# Nanobody substitutions against a bacterial thioredoxin family protein

The target is a bacterial thioredoxin family protein: MSPRSASRNTAPTGSQPAGERPPPIEVLWWEGCPSTERLLPVLRELLDELGLDFEATVRLREVKSDAEAEREKFAGSPTIRVRGREFQESGGPYRLTCRLYRLPDGRPSPLPDRDELKEFIAAELGASTSPHSNGGDDP

The starting nanobody, numbered sequentially along its chain, is: QVQLVESGGGLVQAGGSLRLSCAASGIIFELAVMAWYRQDPGKQRALVARITNKGSTDYDDSVKGRFTISRDNAKNTVHLQMNSLKPEDTAVYYCNAFDGYIFAEYWGQGTQVTVSS

A model of the two together, with the target as the first chain:
């Protein structure tokens, strides 16, 4: 029995139709880096906790060349943008690669810290975080 | 333990062809993104061609239509077929492997390609 929704980790098809509100979160990724596959389940959990539907909130955008990486300011897979603001902006270099994120203790990681990413998304979208105590912290 | 061994470089007249080969050992080759880079004196290494573990390719604009990258996962080799060579293709060419599962990048020792006019 699957404990997490019936949703599967699949790439979305195409771009949204013109005239609709674009999804507020973009995840830029590169086929040669597997990190995005590991990010997506975490991102689904975070969005569930924030009361947001993953399919309505997230657009995956594949970056396919170094030239495209330069134009998109893609510093590596995954790159996460919420309403155009990039989580932990690196400033380059821009090329097809995996990127590292800095954890709160300073260590590098292929994925963002779960709690920092959740708070970033909540702040940028105005969504409330978990109804956890105000001084305490949550996953 | 990881080794990338290039071969196939050398001297060739303009308009000629060379085929570079890179034999990889000590990596999980089918998971690696393989690439060829070149280095000109005093410059950083620059991508020439890349082939992902799923077979997608990416080329520098200056070599499109002339160079072809390919891989043989059964033999753990990657090749660069270099046709219609020009003097400006003269450089040291490096085999590169990137394993995105462990964030590891490996380089060969390089092979000289010299194209005479």

All structures and binding effects described here are computed, not measured.

1. F103I in the binder likely improves on the starting design. In CDR3, Phe103 packs against the target's Cys98, Arg99, Leu100 and Pro110, and isoleucine keeps all but Arg99. A compact, branched side chain may fit this largely nonpolar patch better than a ring. The variant becomes the working design.

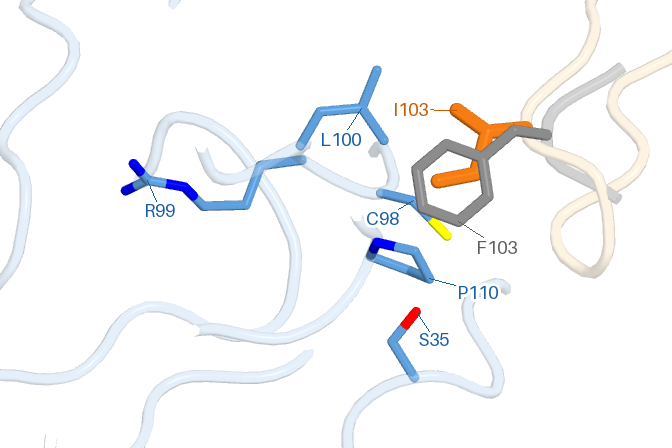
F103I near target Cys98, Arg99, Leu100 and Pro110, with the old side chain gray, the new one orange and target residues blue. The close-ups each come from a single predicted structure, whose polar contacts are dashed; the text follows the consensus of the predictions, so the two can differ.

2. With T52S+Y101L, predicted binding weakens sharply. In the working design, Thr52 of CDR2 hydrogen-bonds to target Glu31, and Tyr101 of CDR3 rests on target Pro34. The variant cannot be placed reliably on the target, so its contacts are unknown and neither substitution can be singled out.

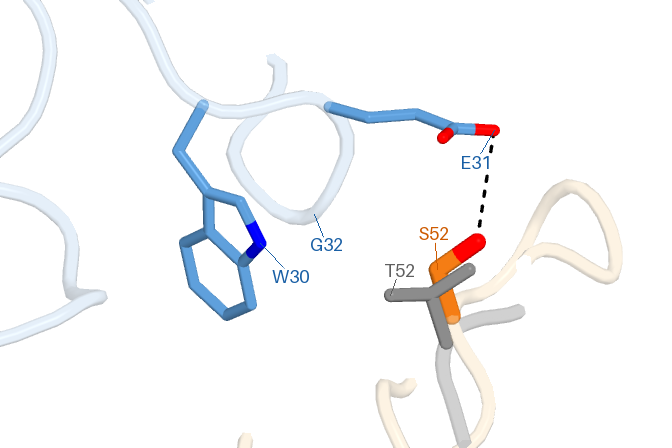
T52S near target Trp30, Glu31 and Gly32.

3. The Y101D variant is thought to bind about as well as the working design. Binder position 101 trades packing on target Pro34 for a salt bridge with target Arg38, and binder Phe98 gains contact with target Thr97. The gains plausibly offset the lost ring. Tyr101 is retained.

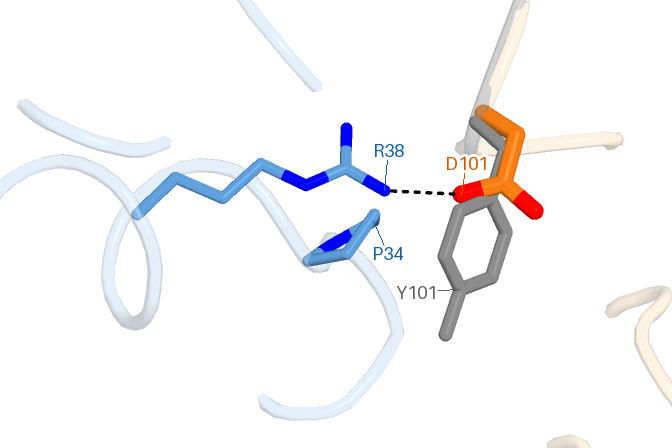
Y101D near target Pro34 and Arg38.

4. N53K+D58H likely makes a much poorer binder. In CDR2, Asn53 only grazes the target's Glu31 and Gly32, and lysine finds no stable partner. Histidine at 58 lies against target Ser65, as aspartate does. These small differences do not explain the loss, although the shift toward positive charge may contribute.

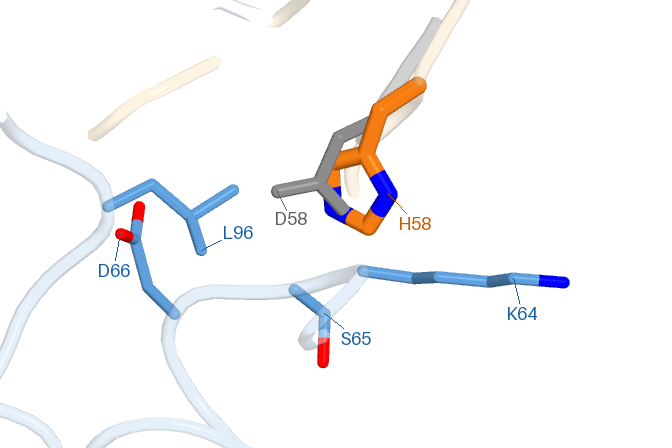
D58H near target Lys64, Ser65, Asp66 and Leu96.

5. With D58N+I103H, computed binding falls steeply. Binder Asn58 replaces packing on target Ser65 with a hydrogen bond to the backbone of target Lys64. Binder His103 keeps target Cys98 but loses Leu100 and Pro110, and binder Phe98 loses target Trp30. Reduced nonpolar packing is a plausible cause, though this variant cannot separate the two substitutions.

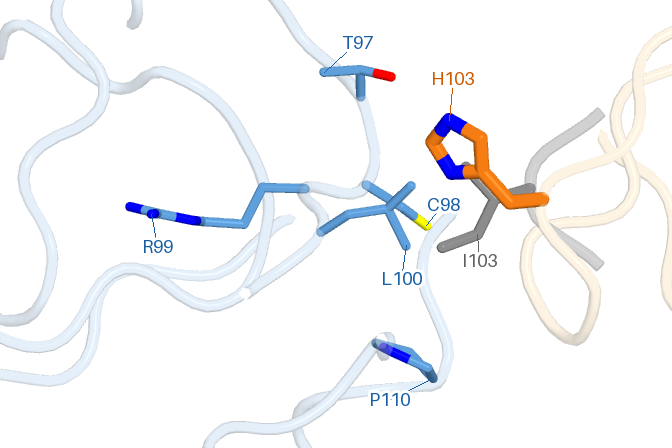
I103H near target Cys98, Leu100 and Pro110.

6. The I103H variant is expected to be far less able to bind. Histidine still reaches the target's Cys98 and Leu100, but not Pro110, and its polar ring probably suits this patch poorly. This substitution alone could account for the previous result, leaving the effect of D58N unresolved.

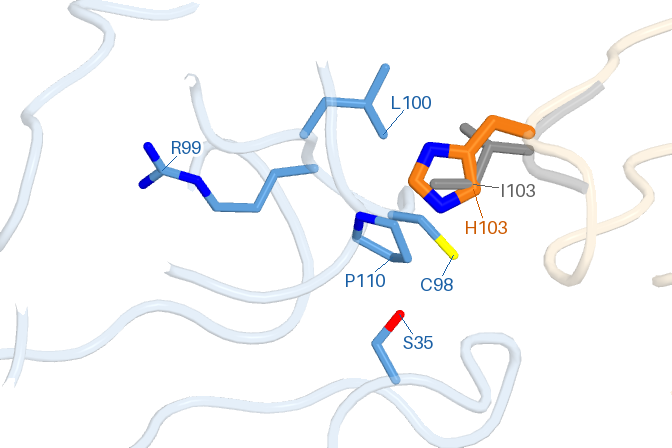
I103H alone, near target Cys98, Leu100 and Pro110.

7. T52Q+S56L likely gives a much weaker binder. Thr52 and Ser56 of CDR2 both hydrogen-bond to target Glu31 in the working design. Glutamine is longer than threonine, and the leucine side chain cannot donate a hydrogen bond, so the pair may disrupt this arrangement. No dependable pose emerges to confirm that.

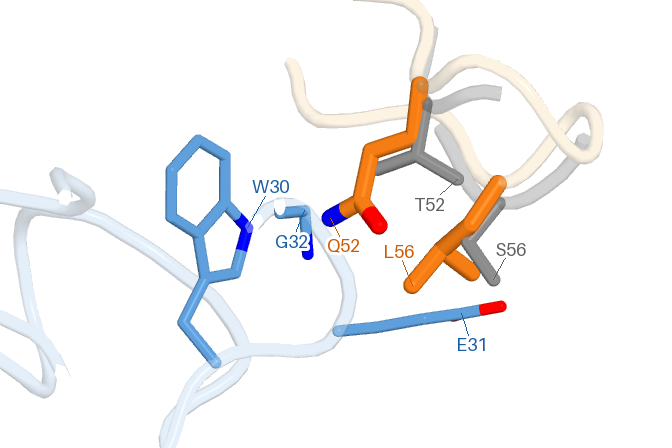
T52Q+S56L near target Trp30, Glu31 and Gly32.

8. With F98L+I103L, modelled binding drops substantially. In CDR3, Phe98 spans the target's Trp30 and Cys98, whereas leucine reaches only Trp30. Binder Leu103 touches the same three target residues as isoleucine. The contacts point toward the lost ring at 98, but the different branching at 103 may also matter.

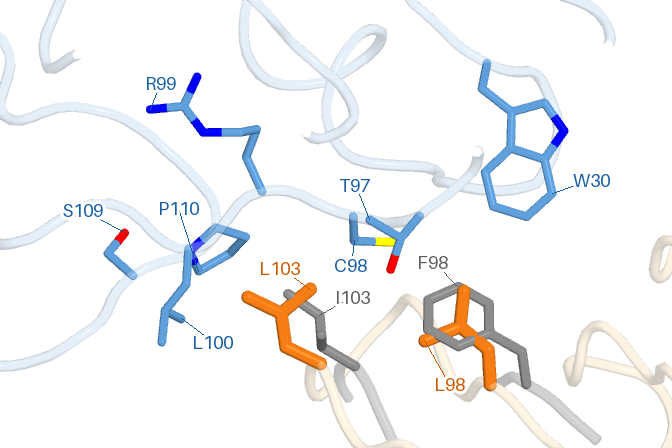
F98L+I103L near target Trp30, Cys98, Leu100 and Pro110.

9. The F98M variant is thought to be less able to bind. Methionine preserves packing on both target Trp30 and target Cys98, so no missing partner explains the decline. A flexible chain may cover these residues less effectively than a rigid, flat ring.

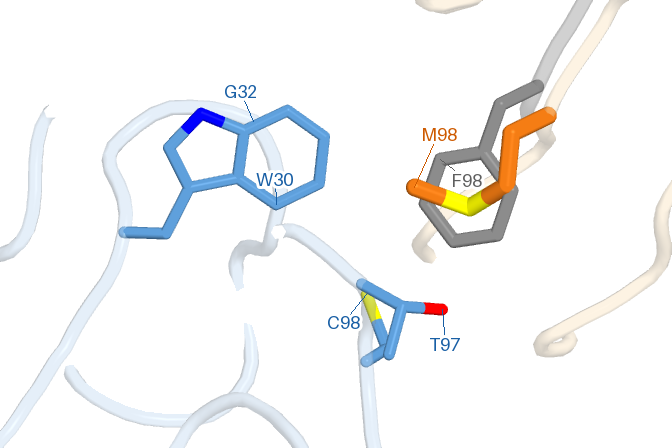
F98M near target Trp30 and Cys98.

10. F98Y likely makes a poorer binder than the working design. Tyrosine keeps both packing contacts and adds a hydrogen bond to the backbone of target Cys98. That bond may not repay the cost of removing water from the hydroxyl. Together with F98M, this suggests that the site prefers a ring that is wholly nonpolar.

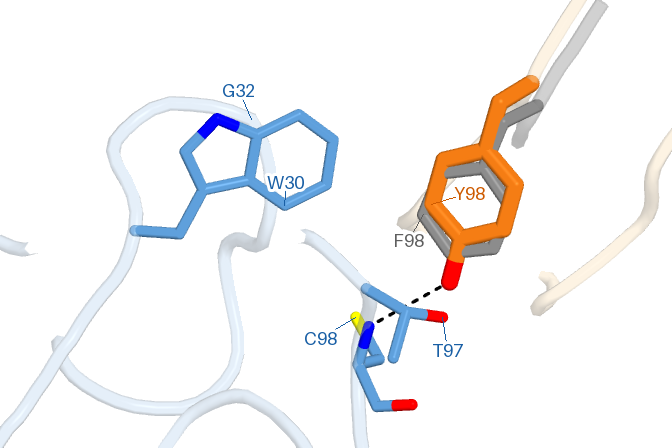
F98Y near target Trp30, Gly32, Thr97 and Cys98.

11. With D58W, predicted binding declines markedly. Binder Asp58 lies against target Ser65, and its replacement leaves the complex without a credible pose. Tryptophan may be too bulky for this polar stretch of the target, though the lost charge could also count.

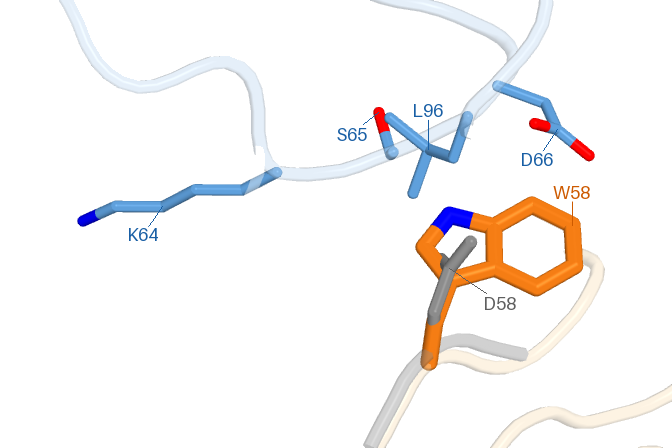
D58W, overlaid on the working design's pose, near target Lys64, Ser65, Asp66 and Leu96.

12. The T52S variant is expected to be much less able to bind. Serine keeps the hydrogen bond to target Glu31, so that bond does not explain the difference. Threonine's methyl group may orient the hydroxyl or fill space beside target Trp30. This substitution could also be enough to explain the result for T52S+Y101L.

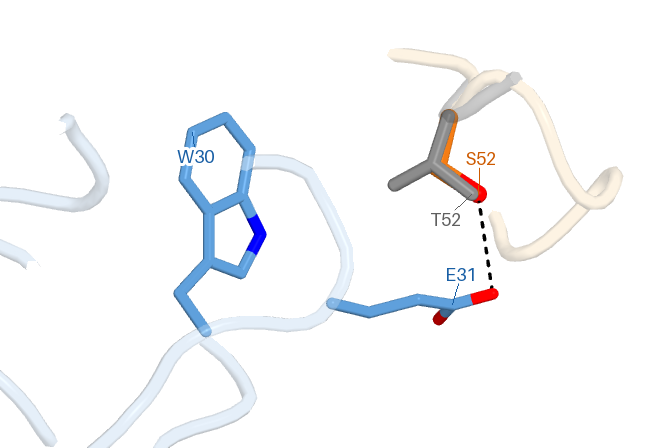
T52S alone, near target Trp30 and Glu31.

13. Y101F likely yields a weaker binder. Phenylalanine packs on target Pro34 just as tyrosine does, and no lost hydrogen bond is evident. Since aspartate is tolerated here, a polar group may be useful near target Arg38.

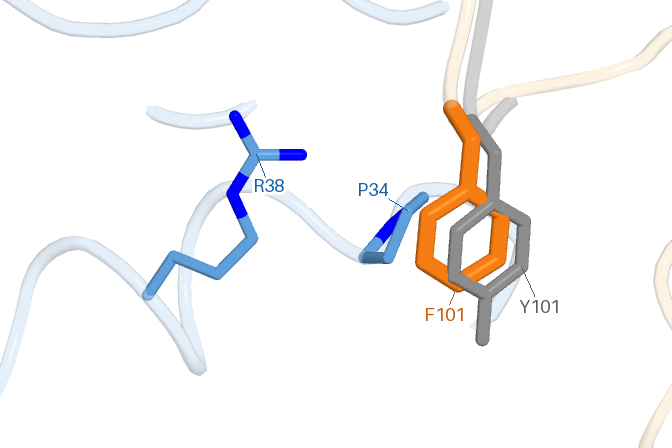
Y101F near target Pro34 and Arg38.

14. With V33N+E105D, predicted binding improves. In CDR1, Asn33 keeps valine's packing on the target's Trp30 and Gly32 and adds a hydrogen bond to the Gly32 backbone. CDR3 position 105 only brushes target Arg95, before and after. Elsewhere in the binder, framework Leu47 now packs on target Asp66, and Asp58 hydrogen-bonds to that residue's backbone. The contacts suggest Asn33 as the main contributor, but neither substitution is tested alone. Both enter the working design.

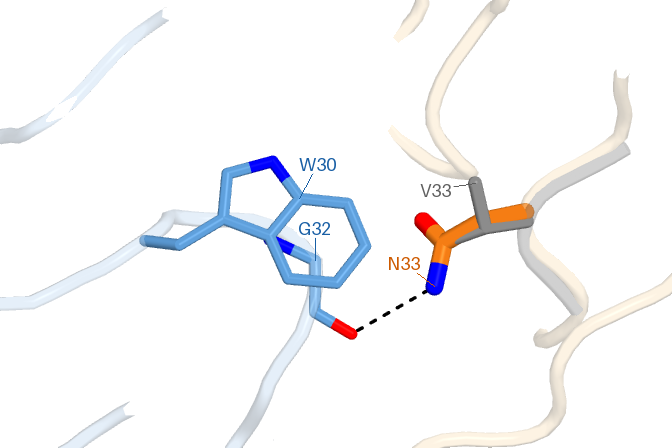
V33N near target Trp30 and Gly32.

15. The Y101D+I103V variant is thought to be less able to bind than the new working design. Binder Asp101 again exchanges target Pro34 for a salt bridge with Arg38. Binder Val103 keeps the target's Cys98 and Leu100 but falls short of Pro110. Y101D was about neutral in the earlier background, so the shorter valine is the likelier cause.

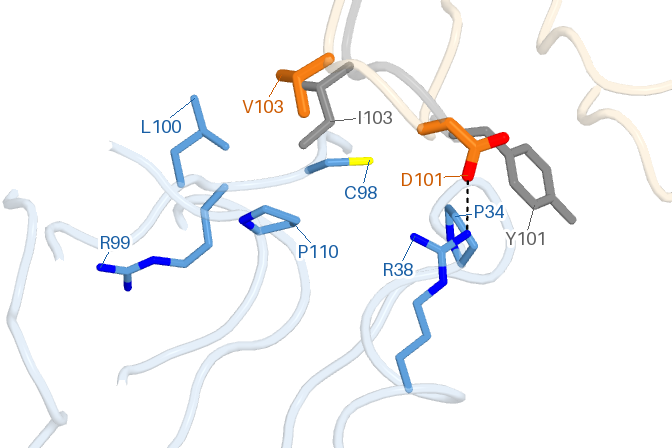
Y101D+I103V near target Pro34, Arg38, Cys98, Leu100 and Pro110.

16. R50K+G100L likely makes a far poorer binder. In CDR2, Arg50 packs on the target's Trp30 and Leu96 and forms a salt bridge with Asp66, while Gly100 of CDR3 skims the target's Gly32, Pro34 and Cys98. Lysine keeps the charge but lacks arginine's flat guanidinium group, and leucine may crowd the loop. The variant's placement is too uncertain to distinguish these explanations.

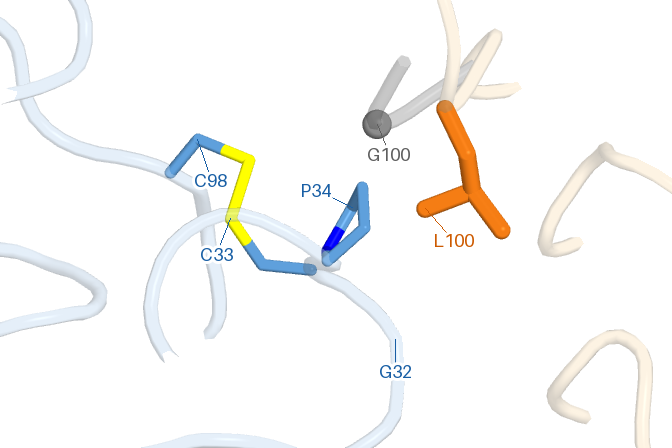
G100L, overlaid on the working design's pose, near target Gly32, Cys33, Pro34 and Cys98.

The best design carries V33N+F103I+E105D. It has a confidently modelled interface and is predicted to bind far better than the starting nanobody.

Its sequence is: QVQLVESGGGLVQAGGSLRLSCAASGIIFELANMAWYRQDPGKQRALVARITNKGSTDYDDSVKGRFTISRDNAKNTVHLQMNSLKPEDTAVYYCNAFDGYIIADYWGQGTQVTVSS

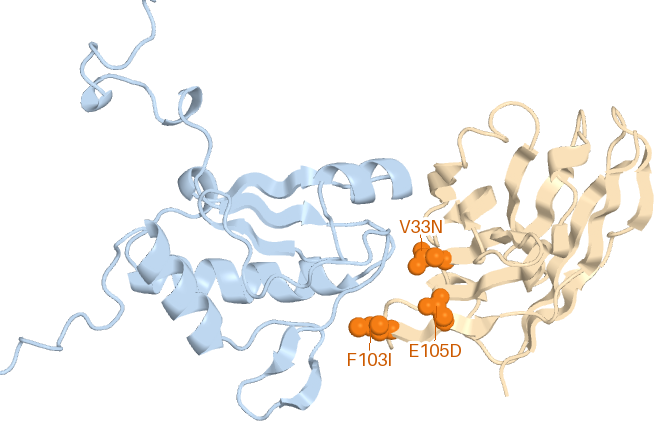
The final complex, with the target pale blue, the binder pale orange and side chains that differ from the start as orange spheres.

Against this target, the predictions favor close nonpolar packing from CDR3. Binder position 98 does best with phenylalanine across target Trp30 and Cys98, and position 103 with isoleucine against target Cys98, Leu100 and Pro110. Position 101 accepts either tyrosine on target Pro34 or aspartate paired with target Arg38.

They also favor short polar side chains along the target's Trp30–Gly32 loop, with binder Thr52 and Ser56 bonding to Glu31 and Asn33 to the Gly32 backbone. Around target Asp66, the best design keeps binder Arg50 for the salt bridge, Leu47 for packing and Asp58 for a backbone hydrogen bond, despite the two neighboring negative charges. The evidence for binder Asn33, Arg50, Ser56 and Gly100 is less direct, because each position changes only as part of a pair.

The clearest substitutions to avoid in the binder are serine at 52, tryptophan at 58 and histidine at 103, followed by methionine or tyrosine at 98 and phenylalanine at 101. Several of these keep the same target partners, so even conservative substitutions can carry a predicted cost.